The surface this nanobody covers on small ribosomal subunit protein uS8, from the Parcubacteria group, is made mostly of loops, with parts of helices and strands alongside. It mixes acidic and basic side chains with methionine, proline and aromatic rings.

Target sequence: MTDPIRDMFTRIRNAQAVSKKTVTLPFSKFKWQILKVLKDEHYVEEFIRRGRKNKKFIEVVLGYDEESRPRISSIEPMSKQSRRMYWGVADMRPARSGMGIYVVSTSKGVMSSYVAKKMNVGGEVICEIW

Starting nanobody (VHH) sequence: QVQLVESGGGLVQAGGSLRLSCAASGATFTFIFMTWFRQAPGKEREFVAAVRHNEDGTTYLPSVKGRFTISRDNAKNTVYLQMSSLKPEDTAVYYCGGRAIFSPKTRLVRDYWGQGTQVTVSS

Backbone model:
């Protein structure tokens, strides 16, 4: 399941709640792929591999507006052990009335539901973000 | 200082057509996407259509697909919703929304919402 991924979402939410500029996560390729989608969709400003020796981390640079409101309003896991969420292309639908995205893990990589529909691929729905 | 202003609503007979406009005023910016949604009295907000800045695809609510067309005029910073074959069920306040990037140097990203324009389709 996605316990490390749920941890990532929790760390991001907690960091935003106290207006931190960055949050540090243990590295994984899957987290990296998810973060690339979040950056491409402008939910995070940047993410950087850091660390030394055998201990790698990801530093995520969080975004805020002039009133210190966080860029991410909601990030919720969709697929869980007790409730797997798989979508075919026909199931791809807009999140939050079109103002959000779903992050989908497909055979062609991790991407937004928007990109998955364009590429005509289905996959496991990881989270909803807006 | 950025505002989204909807226009083009009104009263129309069933089977008729309207063209809604959503114009952005204020500072120059690049929209990541623009979306239309609607809300009828006593009902939940409903997605209608969306268009993204650098992608070919559009997305439509199934019940309006084939009747509504979303389009974009980047030179005017305006998004349109062409509505045809209107039905009484399409009666609602129509809102536009979007996500935009201001200047590349600031990398500021915000969501914007309009005030809405009433569309009423009579039998």
């Amino acid at each position: 399941m996605t316990d490390p991924i749920r941890d990532m979402f929790t760390r991001i939410r907690n960091a935003q709640a106290v207006s931190k500029k960055t949050v540090t996560l243990p590295f994984s390729k899957f987290k990296w792929q998810i973060l690339k989608v979040l950056k491409d969709e402008h939910y995070v400003e940047e993410f950087i591999r850091r660390g030394r020796k055998n201990k790698k981390f990801i530093e995520v640079v969080l975004g805020y507006d002039e009133e210190s409101r966080p860029r991410i309003s909601s990030i919720e896991p969709m697929s869980k052990q007790s409730r797997r969420m798989y979508w075919g292309v026909a199931d791809m639908r807009p999140a939050r009335s079109g103002m959000g995205i779903y992050v989908v893990s497909t055979s062609k990589g991790v991407m937004s539901s928007y990109v998955a529909k364009k590429m005509n691929v289905g996959g496991e729905v990881i989270c909803e973000i807006w | 200082q950025v505002q989204l202003v909807e226009s083009g609503g009104g009263l129309v007979q069933a089977g008729g057509s309207l063209r809604l406009s959503c114009a952005a005023s204020g500072a120059t910016f690049t929209f990541i996407f623009m979306t239309w949604f609607r809300q009828a009295p006593g009902k939940e907000r409903e997605f209608v259509a969306a268009v993204r800045h650098n992608e070919d695809g559009t997305t439509y609510l199934p019940s309006v697909k084939g009747r509504f067309t979303i389009s974009r005029d980047n030179a005017k910073n305006t998004v349109y919703l062409q509505m045809s074959s209107l039905k009484p069920e399409d009666t609602a306040v129509y809102y536009c929304g979007g996500r935009a990037i201001f200047s590349p140097k600031t990398r500021l990203v915000r969501d914007y919402w309009g005030q809405g324009t009433q569309v009423t389709v009579s039998s």

Residues are numbered sequentially along each chain, not by an antibody scheme. Every structure and every effect on binding here is computed rather than measured. Each mutant is made from, and compared with, the incumbent, meaning the best design so far.

## Mutant 1: F33V

Q: If F33V were the only difference from the starting design, would predicted binding remain the same?

A: No, it would increase, and this mutant becomes the incumbent. In CDR1, valine rests against target Met99, as phenylalanine did. Elsewhere, binder Arg107 gains a salt bridge to target Glu45, binder Arg45 no longer sits near the like-charged target Arg96, and binder Arg99 loses a hydrogen bond to the Met99 backbone. The smaller side chain may let the charged surfaces settle more favorably.

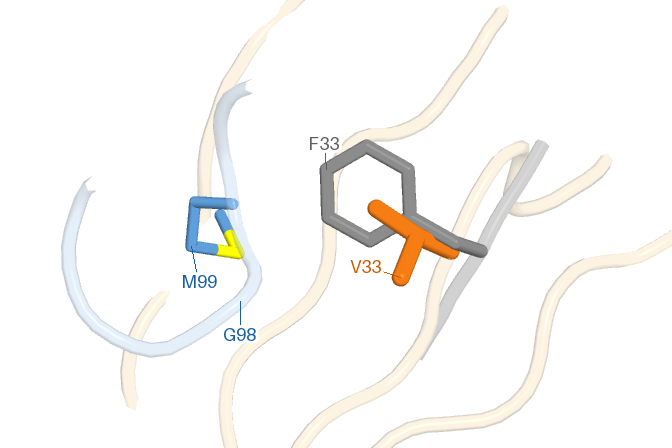
F33V, with the old side chain in gray, the new one in orange, and target Gly98 and Met99 in blue. Throughout, dashed lines are the polar contacts of just the one model drawn; the description keeps to bonds found in a majority of the models.

## Mutant 2: G97Y

Q: Should G97Y be avoided?

A: Yes, predicted binding drops sharply. Binder Gly97, in CDR3, only grazes target Met99, and with tyrosine there the nanobody cannot be placed reliably. Glycine has no side chain, so there may be no room for a ring.

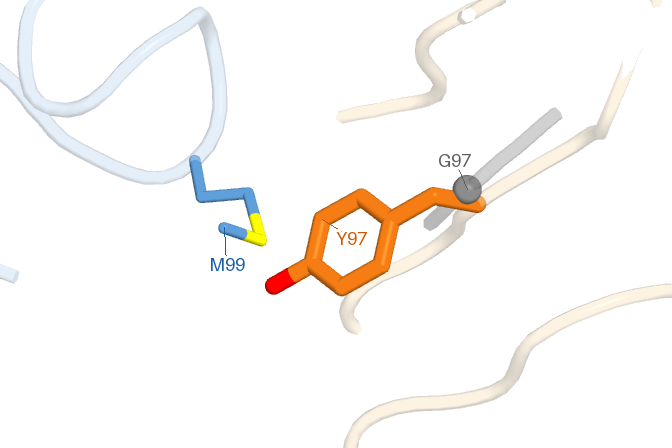
G97Y beside target Met99.

## Mutant 3: R52S

Q: If R52S were made, would you call the result a stronger or weaker binder?

A: Much weaker, by prediction. Arg52, in CDR2, forms a salt bridge with target Glu41 and lies against target Tyr114. The mutant has no dependable binding pose, plausibly because serine lacks both the charge and the reach for those contacts.

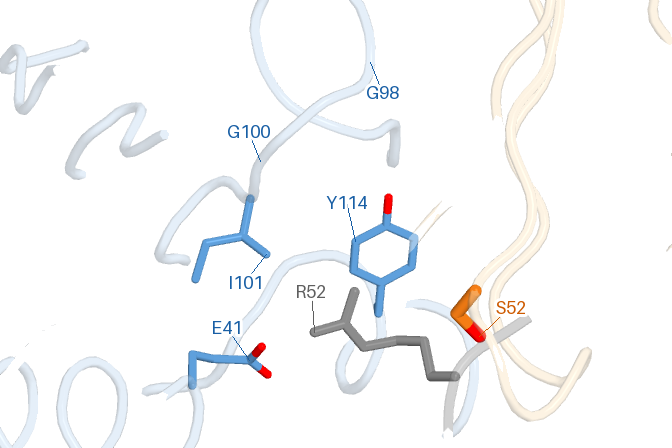
R52S with target Glu41, Ile101 and Tyr114.

## Mutant 4: D111N

Q: Can you tell whether D111N improves or worsens binding to the target?

A: It improves predicted binding and joins F33V in the incumbent. This CDR3 residue touches target Met99 before and after the mutation, so the contacts do not explain the gain. Asparagine is similar in size but uncharged, which may be easier to accommodate beside a nonpolar methionine.

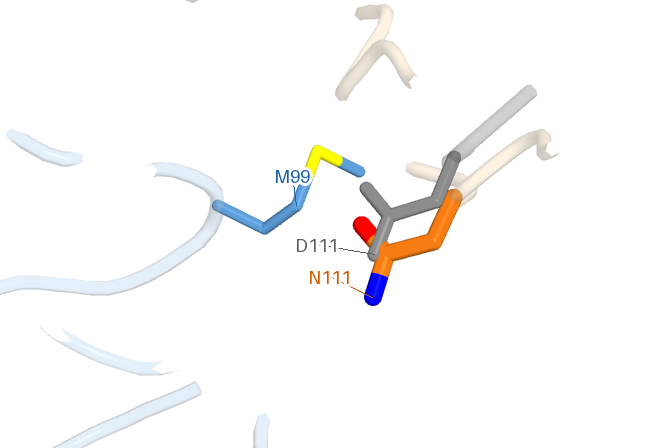
D111N beside target Met99.

## Mutant 5: G97E

Q: Is G97E expected to increase the binder's affinity for the target?

A: No, a large decrease is expected. Binder Gly97 lightly brushes target Met99, whereas glutamate leaves the nanobody's placement uncertain. Crowding is a likely cause, perhaps worsened by burying a charge.

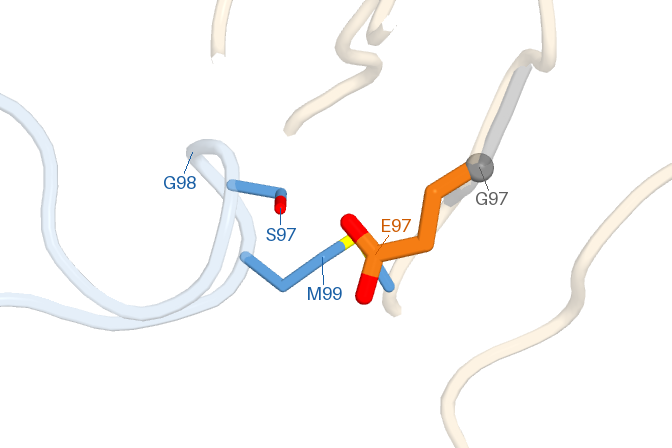
G97E laid onto the earlier design's pose, with target Ser97, Gly98 and Met99.

## Mutant 6: G97Q

Q: If G97Q were adopted, would it be worth keeping for binding purposes?

A: No, computed binding declines steeply. Glycine's faint contact with target Met99 again gives way to an unreliable pose. Since neutral glutamine fails along with glutamate and tyrosine, added bulk seems a better explanation than charge.

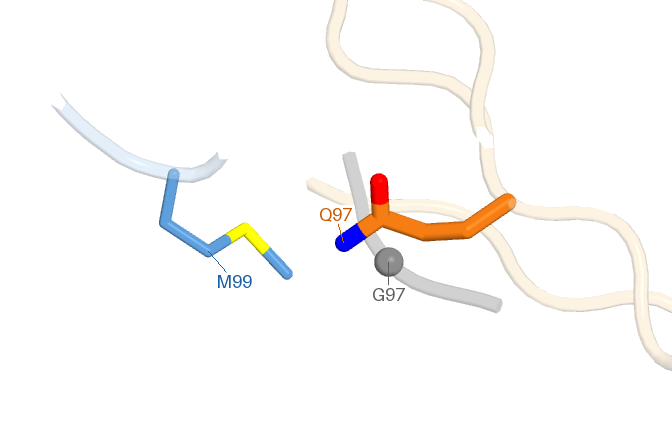
G97Q beside target Met99.

## Mutant 7: Y112K

Q: If Y112K were the only difference from the incumbent, would binding remain the same?

A: No, it is predicted to decrease greatly. Tyr112, in CDR3, hardly reaches target Met99, and lysine finds no consistent partner. The nanobody shifts: its Thr35 and Arg99 lose hydrogen bonds to the backbones of target Ser97 and His42, respectively, and its Phe47 leaves target Gly98. The tyrosine may therefore support the binder's own shape.

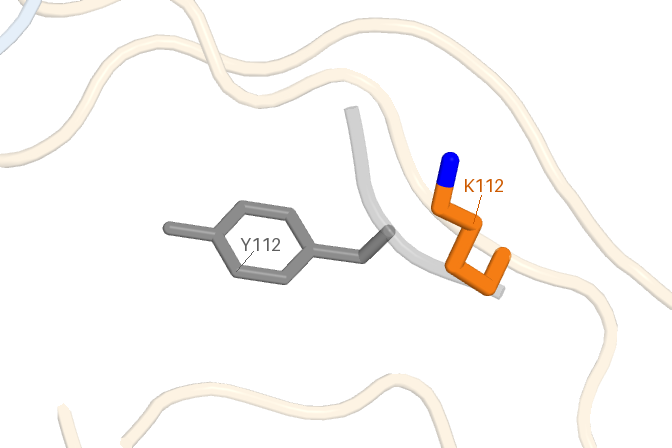
Y112K, with no target residue near enough to be drawn.

## Mutant 8: R52N

Q: Should R52N be avoided?

A: Yes, modelled binding falls a long way. Where arginine paired with target Glu41 and leaned on target Tyr114, asparagine yields no trustworthy arrangement. Its short, neutral amide can form hydrogen bonds but apparently cannot stand in for a long, charged side chain.

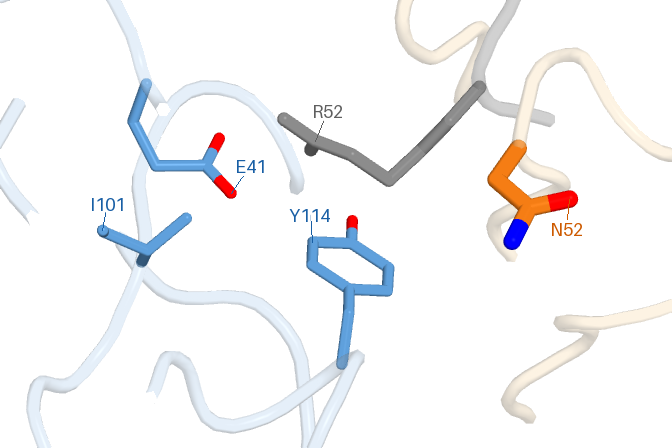
R52N with target Glu41, Ile101 and Tyr114.

## Mutant 9: R99W

Q: Would R99W make a stronger or weaker binder?

A: A far weaker one, in the prediction. Binder Arg99, in CDR3, hydrogen-bonds to the backbone of target Glu41 and His42 and rests on target Tyr43. With tryptophan, no clear pose emerges. Its rigid ring system probably cannot reproduce the bonds made by arginine's flexible, donor-rich side chain.

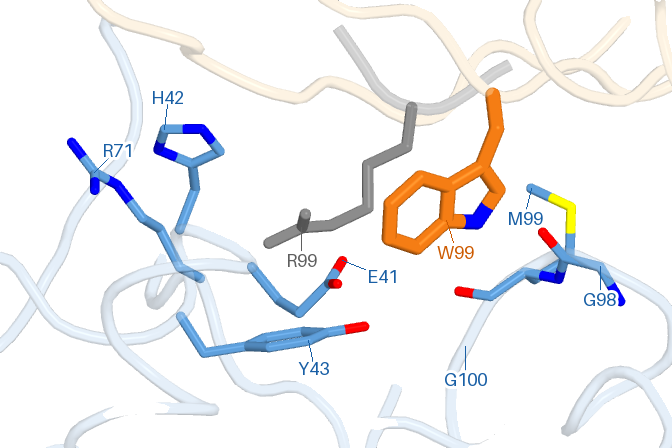
R99W with target Glu41, His42, Tyr43, Arg71 and Met99.

## Mutant 10: R52Y

Q: Does R52Y improve or worsen binding to the target?

A: It worsens predicted binding severely, and the complex becomes uncertain. Tyrosine could in principle lie against target Tyr114, as arginine does, but it cannot form the salt bridge to target Glu41. Size alone seems insufficient here.

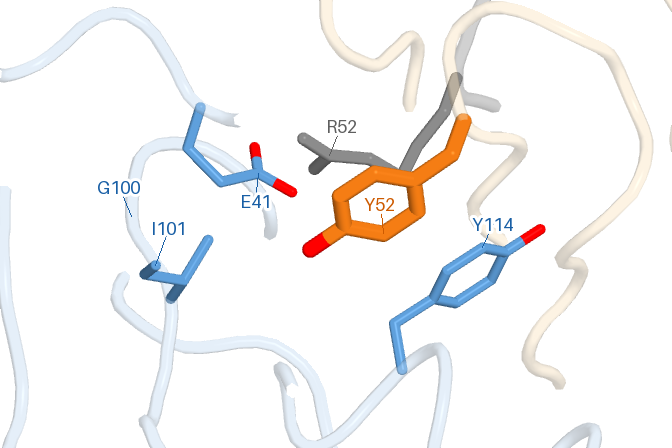
R52Y with target Glu41, Ile101 and Tyr114.

## Mutant 11: L108F

Q: Is L108F expected to increase affinity?

A: No, little change is expected, and the incumbent stays. Leu108, in CDR3, contacts target Asp65. Phenylalanine reaches target Glu66 as well, and binder Arg110 comes against target Arg69. The extra contact may count for little because a nonpolar ring is a poor partner for acidic residues.

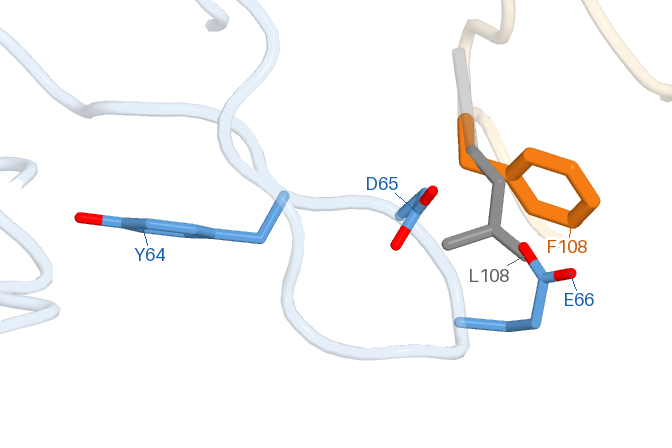
L108F with target Tyr64, Asp65 and Glu66.

## Mutant 12: R99F

Q: If R99F were adopted, would it be worth keeping?

A: No, predicted binding declines heavily, with no convincing placement. Phenylalanine might suit target Tyr43, but its ring cannot replace arginine's hydrogen bonds to the backbone of target Glu41 and His42. Both aromatic mutations suggest that those bonds matter.

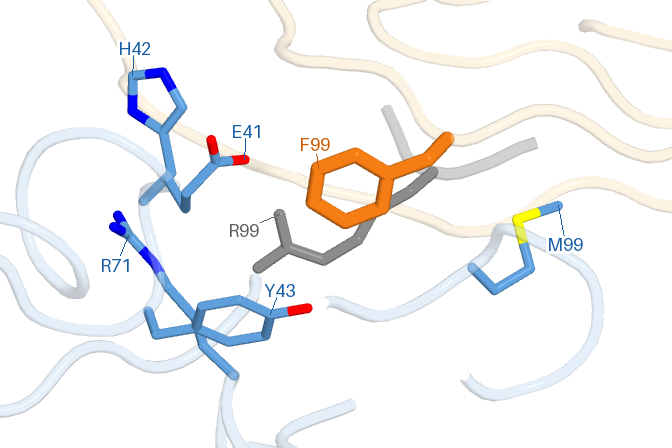
R99F with target Glu41, His42, Tyr43, Arg71 and Met99.

## Mutant 13: R52K

Q: If R52K were the only difference from the incumbent, would binding remain the same?

A: Yes, it is predicted to stay about the same, so Arg52 is retained. Lysine preserves the salt bridge to target Glu41 and the contact with target Tyr114. Binder Ala50 and Thr59 gain contacts with target Tyr114 and Pro94, respectively, while binder Lys65 nears the like-charged target Lys117. Set against serine, asparagine and tyrosine, this suggests the position needs a long, positive side chain.

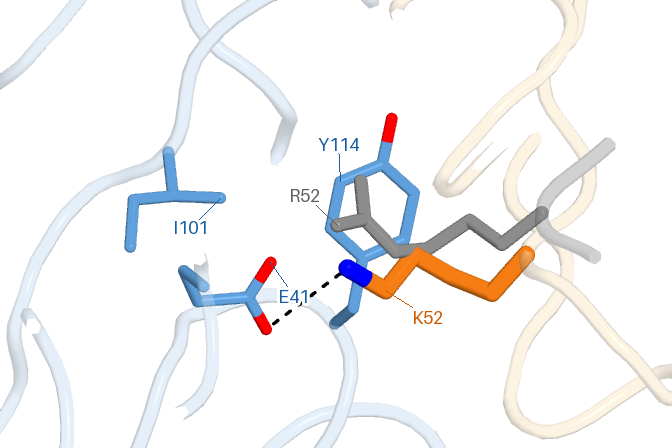
R52K with target Glu41, Ile101 and Tyr114.

## Mutant 14: T59I

Q: Should T59I be avoided?

A: No, it boosts predicted binding and is carried into the incumbent. Thr59, in CDR2, only skims target Tyr114, whereas isoleucine nestles against target Arg93, Pro94, Tyr114 and Lys117. Binder Ala50 also meets Tyr114, and binder Glu55 gains a backbone hydrogen bond to target Lys118. The larger, nonpolar side chain probably suits the two rings and the hydrocarbon stems of the basic residues.

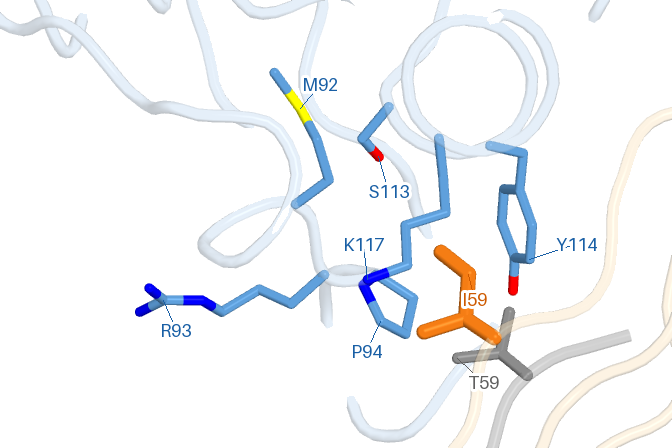
T59I with target Arg93, Pro94, Tyr114 and Lys117.

## Mutant 15: L108T

Q: If L108T were made, would you call the result a stronger or weaker binder?

A: Neither; predicted binding is comparable, and leucine stays. Leucine sits against target Asp65, while threonine scarcely reaches Asp65 or Glu66. Binder Val109 loses contact with target Arg71, and binder Arg110 loses its salt bridge to target Glu66, suggesting that these contacts contribute little.

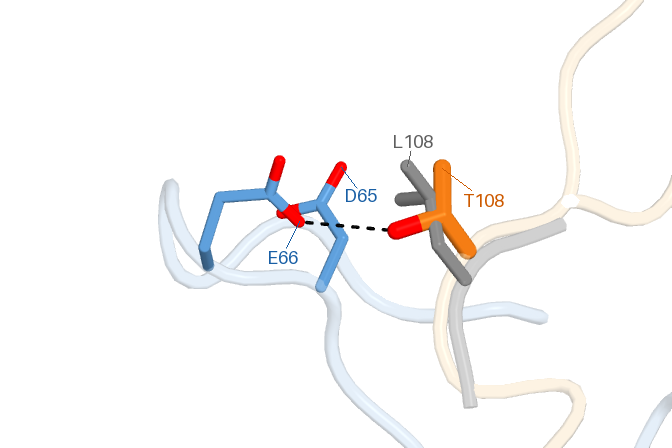
L108T with target Asp65 and Glu66.

## What this target wants

The best design combines F33V, D111N and T59I. It is predicted to bind far better than the starting design, with moderate confidence in the modelled interface.

Final sequence: QVQLVESGGGLVQAGGSLRLSCAASGATFTFIVMTWFRQAPGKEREFVAAVRHNEDGTIYLPSVKGRFTISRDNAKNTVYLQMSSLKPEDTAVYYCGGRAIFSPKTRLVRNYWGQGTQVTVSS

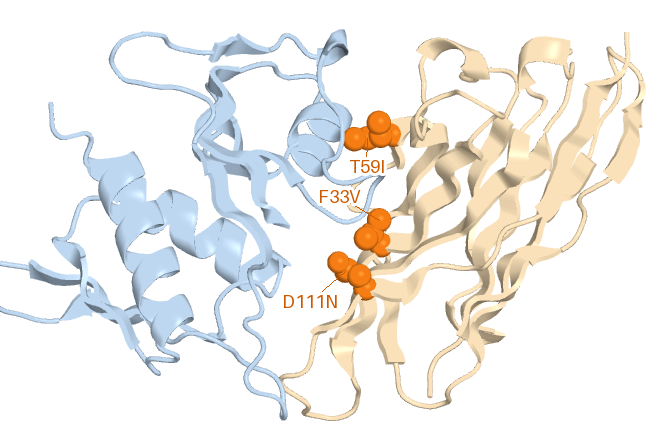
The final complex, with the target in pale blue, the binder in pale orange, and side chains that differ from the start as orange spheres.

The predictions favor two basic anchors on the binder: arginine or lysine at position 52, engaging target Glu41 and Tyr114, and arginine at 99, bonding to the backbone of target Glu41 and His42. They also favor nonpolar isoleucine at binder position 59, against target Pro94 and Tyr114. Beside target Met99, they prefer compact valine to phenylalanine at binder position 33, and neutral asparagine to aspartate at 111. Binder Thr35, Phe37, Phe47 and Trp113 also cover that target loop, though none was varied.

Binder position 108 appears tolerant, accepting leucine, phenylalanine or threonine. The predictions argue against uncharged residues at 52, aromatic rings at 99, bulky replacements for Gly97, and lysine in place of Tyr112, even though those last two binder residues hardly meet the target.